# Mutating a minibinder against a Pseudomonas transcriptional regulator

The target was a transcriptional regulator from Pseudomonas, or possibly one domain of it.

Target sequence: MQITLKNANELGALVRLARKAQNIRQDDAAGSIGVSENFLGKVERGSESVQWGKLFQVLDGLGLRLIVDLPDEVESLPGAHDA

Starting minibinder: SNPESETTTVEADGKTIIITVTKTTITVTVFDGDTEIATTTLPRDDDYDHLDDVLAFLLKYLPPNDALEAARYFMEIARRVRQ

In silico complex, binder last:
């Protein structure tokens, strides 16, 4: 399922939702992902000041994928539709 | 002073969602027409807004982007009802 996000707080809520839906404790998830529990807590609370590399580790470890919907200007570039 | 409670009503996907926030509780109720099909009551906490729990509940009954939009109305009224 795909959800369009506006901010870090909404992403943090989805991270927490995904972890809880898998029945994983915060400390166990953090250990499995390779980040501190404090860092995972910051992500789940929607902190805007987190390391991006670790954020992507959290997303990958919990099965979340980020999709970027590119603007029309990019779609109009020469070769953009070459299959 | 701050209000003791606020209620918002969201219409989405043929359903009516009524969200009431007090200083101590969050209540989300889903109607299909005249029929209440589901409700949940969550506590309010100083450090935890329960956005993930509201989203998890709404995702059972609404398409994803409708659920997130309804959850945004929840967050708006929660900001006005201080604990």
């Amino acid at each position: 399922m795909q959800i369009t996000l506006k901010n870090a707080n909404e992403l943090g809520a989805l991270v927490r939702l995904a972890r809880k839906a898998q029945n994983i404790r915060q400390d166990d998830a953090a250990g499995s992902i390779g980040v501190s529990e404090n860092f995972l807590g910051k992500v789940e609370r929607g902190s805007e000041s987190v390391q991006w590399g670790k954020l992507f580790q959290v997303l990958d470890g919990l099965g979340l994928r980020l999709i970027v919907d590119l603007p029309d200007e990019v779609e109009s570039l020469p070769g953009a539709h070459d299959a | 002073s701050n209000p003791e409670s606020e209620t918002t009503t969201v219409e989405a996907d043929g359903k009516t969602i009524i969200i009431t926030v007090t200083k101590t509780t969050i209540t989300v109720t889903v109607f299909d027409g005249d029929t209440e099909i589901a409700t949940t009551t969550l506590p309010r906490d100083d450090d935890y807004d329960h956005l993930d729990d509201v989203l998890a509940f709404l995702l059972k009954y609404l398409p994803p982007n409708d659920a997130l939009e309804a959850a945004r109305y929840f967050m708006e009224i929660a900001r006005r009802v201080r604990q």

Every structure and binding effect described here was computed, and none was measured.

## Trial 1: L55N and R72E

We begin with a pair of mutations. The binder's L55, in helix 1, grazed the target's A13, L14 and L17. Its R72, in helix 2, lay against the target's K6 and formed a salt bridge with E10. Predicted binding was reduced, and the variant could not be placed reliably. Facing E10 with another acid may have hurt, as may making position 55 polar.

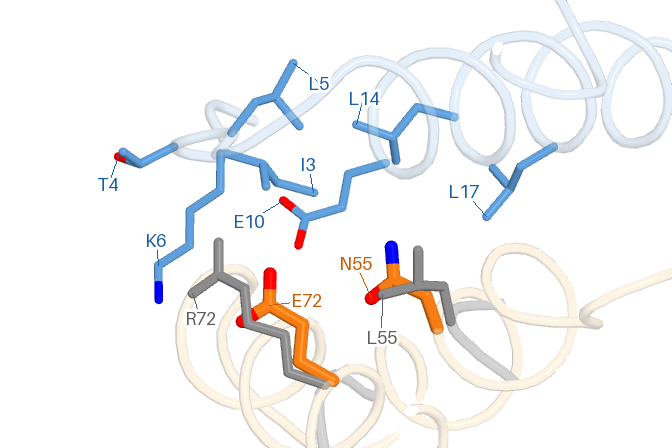
R72E and L55N laid onto the earlier pose near target I3, K6, E10, L14 and L17, with old side chains gray, new ones orange and target residues blue. These views use one predicted model apiece and draw its polar contacts as dashes; a bond that most other predictions lack is treated as absent in the text.

## Trial 2: P64I

The binder's P64, in helix 2, rested against the target's M1 and I3. With isoleucine there, the modelled interface deteriorated and the pose became uncertain. Those neighbors were hydrophobic, but a branched side chain may have been too bulky to fit beside them.

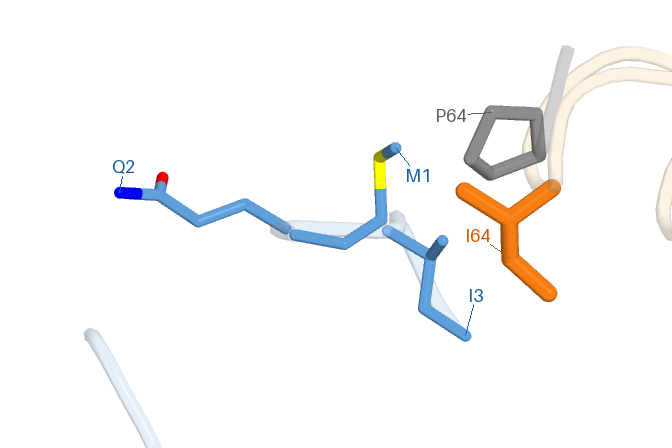
P64I beside target M1, Q2 and I3.

## Trial 3: P64G

The same proline, against target M1 and I3, now became glycine. Computed binding went up, making this the current lead. G64 only brushed those residues, while the binder's D52 gained a salt bridge to target R16. Perhaps removing the side chain let the binder settle better.

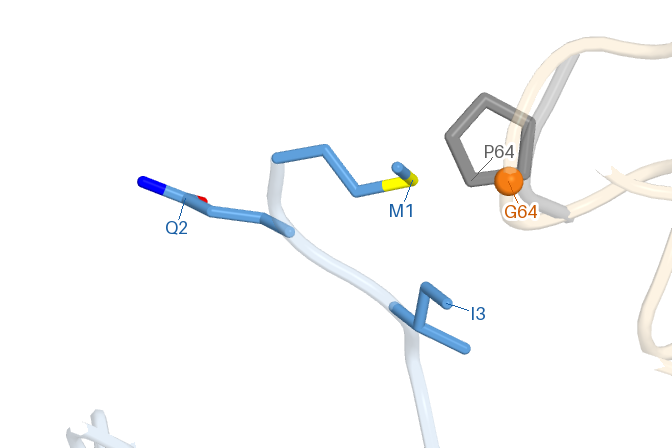
P64G beside target M1, Q2 and I3.

## Trial 4: L68K and R72H

In the current lead, L68 of helix 2 touched the target's I3 and E10. The binder's R72 contacted target K6, paired with E10 and hydrogen-bonded to the T4 backbone. Predicted affinity decreased sharply, with no dependable binding mode. Lysine put charge near a hydrophobic residue, and histidine was shorter than arginine and mostly neutral, so either could have been responsible.

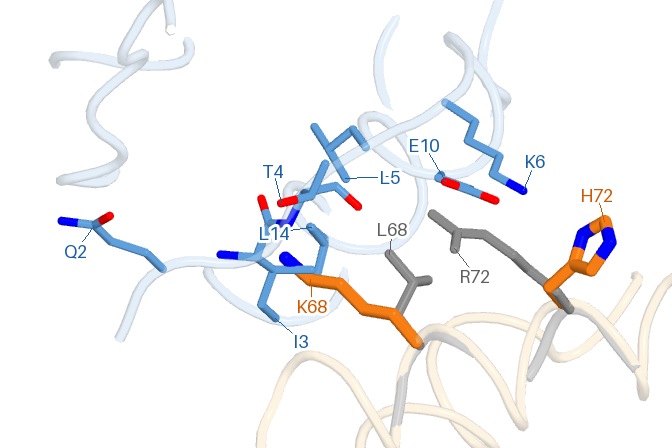
R72H and L68K laid onto the earlier pose near target I3, T4, K6, E10 and L14.

## Trial 5: D52I and L68F

The binder's D52, in helix 1, sat against target A13, R16 and L17 and made salt bridges with R16 and K20. Its L68 met target I3 and E10. The double mutant was predicted to bind far worse, and its placement was unclear. Lost charge pairing and crowding by the aromatic ring were both plausible causes.

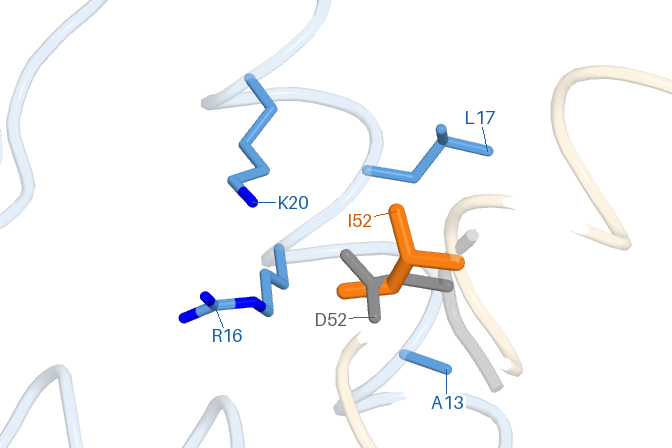
D52I among target A13, R16, L17 and K20.

## Trial 6: L59Q

Further along helix 1, the binder's L59 leaned on the target's M1. With glutamine, computed binding went down steeply and no trustworthy pose emerged. A polar amide was probably a poor partner for methionine, and it may also have disturbed the binder's own packing.

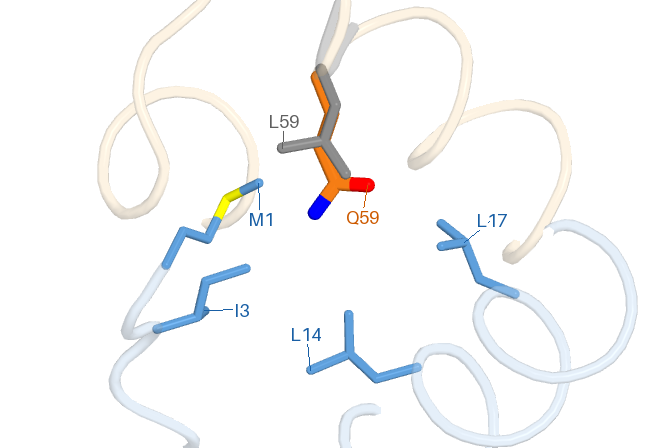
L59Q laid onto the earlier pose near target M1, I3, L14 and L17.

## Trial 7: D52L

Here we return to the binder's D52, which touched target A13 and L17 and paired with R16 and K20. Leucine greatly reduced predicted binding and left the pose unresolved. This mutation came alone, so it pointed more directly to a need for negative charge beside those basic residues.

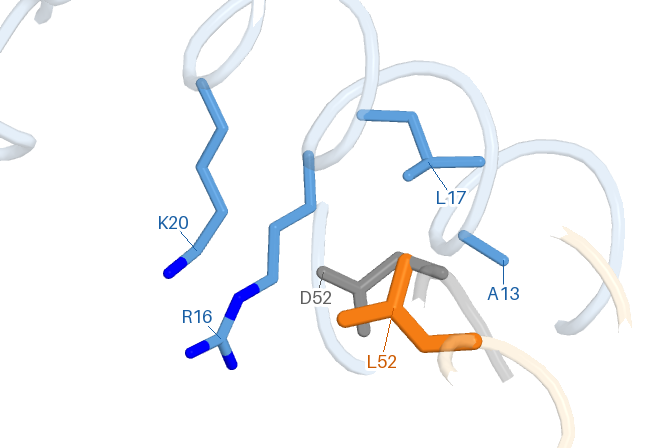
D52L among target A13, R16, L17 and K20.

## Trial 8: N65I

The binder's N65, in helix 2, hydrogen-bonded to the backbone of target T4. With isoleucine, the modelled interface deteriorated badly, and no convincing arrangement was found. A hydrocarbon side chain could not make that bond, which likely left the target's backbone without a partner.

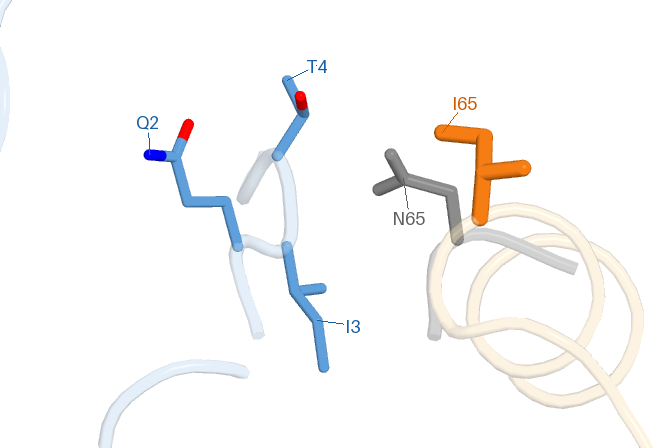
N65I laid onto the earlier pose near target Q2, I3 and T4.

## Trial 9: R72N

The binder's R72, which reached target K6, E10 and the T4 backbone, was next changed on its own. Predicted affinity decreased. N72 hydrogen-bonded to E10, but the salt bridge and the other contacts were gone. Asparagine apparently lacked the reach and charge to replace arginine.

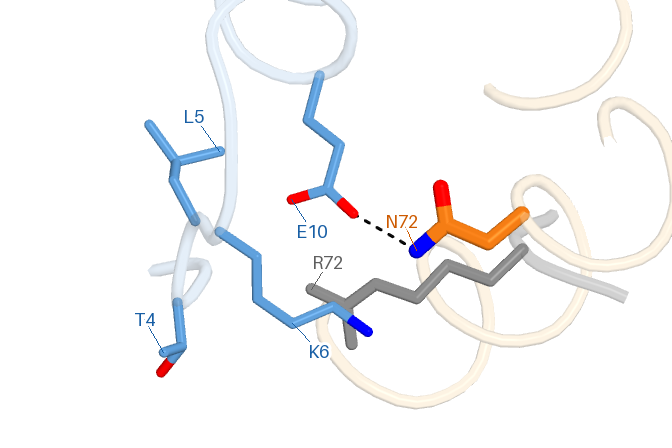
R72N near target T4, L5, K6 and E10.

## Trial 10: N65D

This trial gave the binder an aspartate in place of N65, the partner of the target's T4 backbone. Predicted binding was improved, and the variant became the current lead, carrying G64 and D65. The hydrogen bond remained and no contact was added, so the contacts alone did not explain the gain. A carboxylate may simply have been a stronger acceptor.

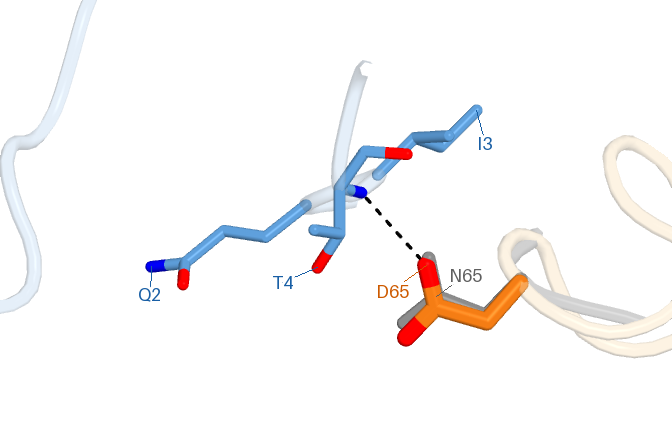
N65D beside target Q2, I3 and T4.

## Trial 11: F31Y

The binder's F31, in strand 3, had no consistent contact with the target. With tyrosine, predicted binding was essentially unchanged, and the mutation was not kept. Y31 also stayed clear of the target, so its hydroxyl presumably had little to offer.

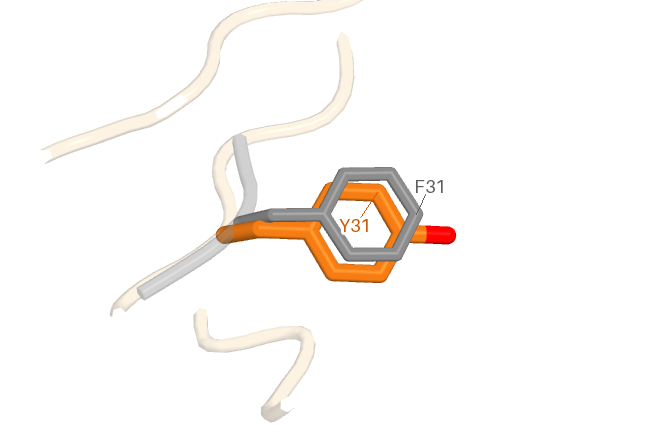
F31Y, with no target residue close enough to be drawn.

## Trial 12: R72K

Lysine now replaced the binder's R72, which engaged target K6, E10 and the T4 backbone. Computed binding fell a long way, and the pose was no longer credible. Notice that the positive charge was preserved. Arginine's broad guanidinium group may have been needed to reach the side chain of E10 and the backbone together.

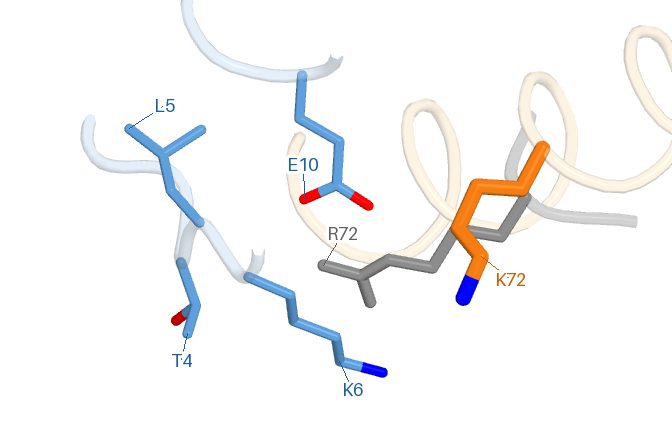
R72K near target T4, L5, K6 and E10.

## Trial 13: L51P and A56L

Both mutations lay in the binder's helix 1, where L51 touched target N9 and A13, and A56 touched target L17. The variant was predicted to bind much worse and could not be docked with confidence. Proline might have distorted the helix, or leucine might have overfilled the space beside L17.

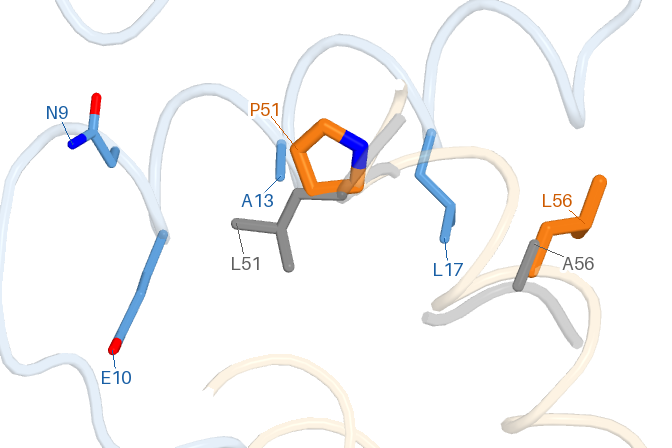
L51P and A56L near target N9, E10, A13 and L17.

## Trial 14: L68M and M75L

In the binder's helix 2, L68 contacted target I3, L5 and E10, while M75 skimmed target N9. Predicted affinity increased, and both mutations joined G64 and D65 in the current lead.

M68 kept I3 and E10 and exchanged L5 for L14, whereas L75 still only skimmed N9. The binder's D65 gained a further hydrogen bond to target T4, and its Y48 lost one to target K20. Flexible methionine may have fitted this patch better, although neither mutation was tried alone.

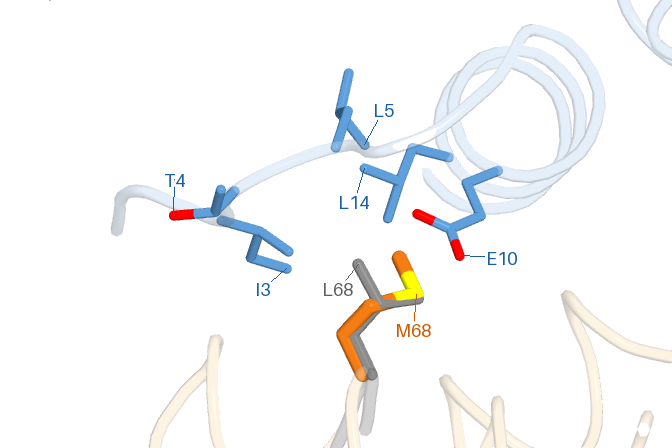
L68M among target I3, T4, L5, E10 and L14.

## Trial 15: Y48F and D52F

The binder's loop residue Y48 lay against target R16. Its D52 touched target A13, R16 and L17, with a salt bridge at this stage to K20 alone. The modelled interface deteriorated severely.

F48 lost regular contact with the target, while F52 rested on R16, L17 and K20. The binder also lost the salt bridge from D53 to K20 and the contacts from A56 to L17 and from L59 to M1. The ring at 52 may have pushed helix 1 away, though Y48F could have contributed.

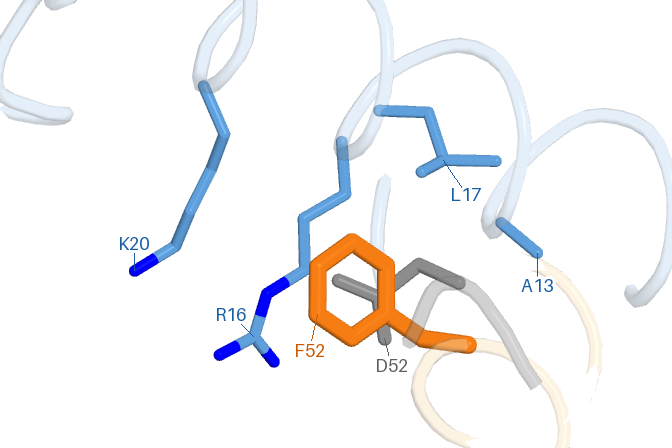
D52F among target A13, R16, L17 and K20.

## Trial 16: D49E

The binder's D49, in the same loop, hydrogen-bonded to target N9. Glutamate drove computed binding far down, leaving no reliable pose. Since the charge was the same, the extra length probably mattered, either to that bond or to the shape of the loop.

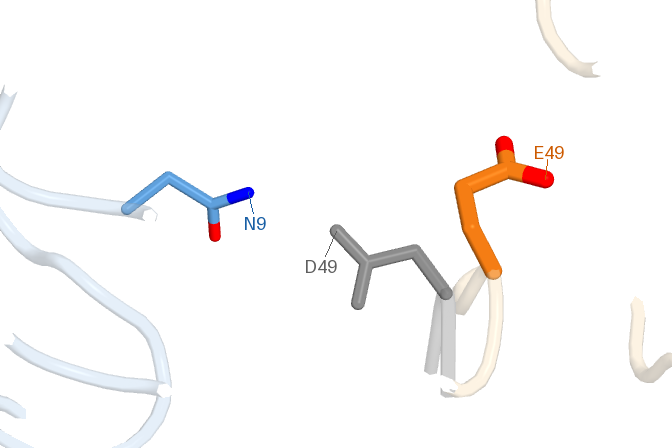
D49E laid onto the earlier pose near target N9.

## Trial 17: L51E

In the current lead, L51 sat against the target's E10 and A13. With glutamate, predicted binding was strongly reduced. E51 kept A13 and hydrogen-bonded to target N9, but the binder's D49 lost its own bond to N9. The new acid may have displaced D49 and been repelled by E10.

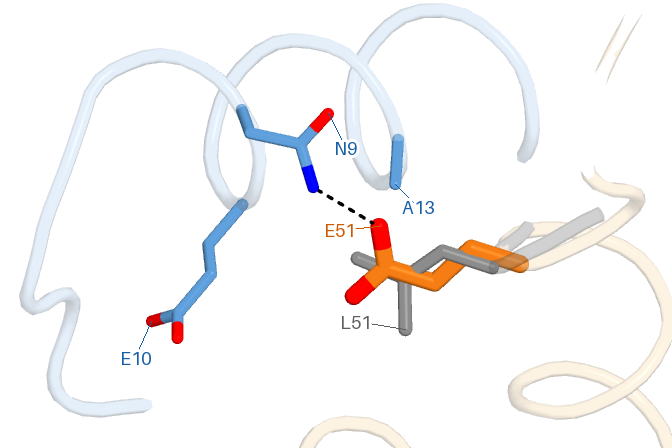
L51E near target N9, E10 and A13.

## Trial 18: L55D

The binder's L55 made only light contact with target A13, L14 and L17. With aspartate, predicted affinity decreased greatly, and the complex had no well-defined pose. Burying a charge beside those nonpolar residues was probably costly, however light the original contact had been.

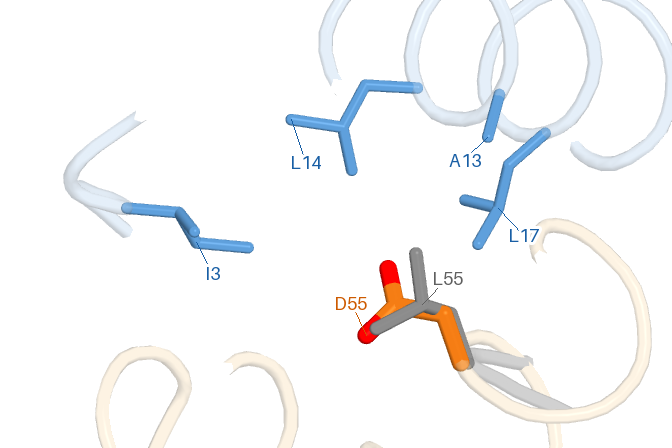
L55D laid onto the earlier pose near target I3, A13, L14 and L17.

## What the predictions favored

The best design came from trial 14 and carried P64G, N65D, L68M and M75L. It was predicted to bind far better than the starting minibinder, and its interface was modelled with confidence.

Final sequence: SNPESETTTVEADGKTIIITVTKTTITVTVFDGDTEIATTTLPRDDDYDHLDDVLAFLLKYLPGDDAMEAARYFLEIARRVRQ

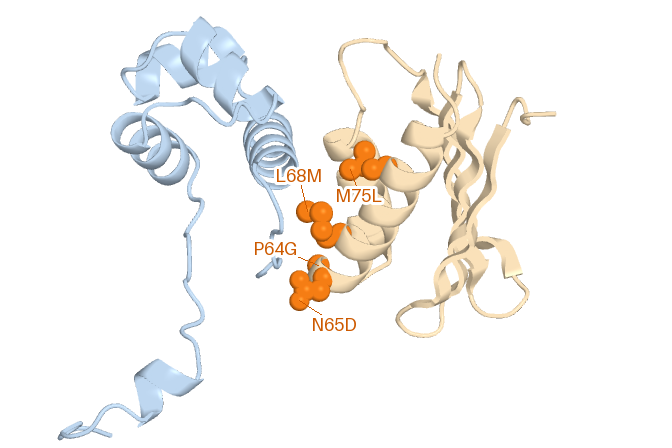
The final complex, with the target pale blue, the binder pale orange and side chains that differ from the start as orange spheres.

So what did this target want? The predictions favored a nonpolar center, with binder L51, L55, A56, L59 and M68 facing target M1, I3, A13, L14 and L17. Polar or charged replacements at 51, 55 and 59 fared poorly. Glycine was preferred at 64. Methionine at 68 and leucine at 75 were favored as a pair.

Around that center, the predictions favored precisely placed polar groups. The binder's D52 and D53 met target K20, with Y48 against R16. Its D49 bonded to target N9, and D65 to T4. Its R72 linked target E10 to the T4 backbone, and was preferred to every alternative despite the nearby positive charge of K6.

The changes to avoid, by these predictions, were hydrophobic side chains at binder positions 52 and 65, bulk at 64, and charge at 51 or 55. Even like-for-like swaps at 49 and 72 were costly, which suggested that length and shape mattered there along with charge.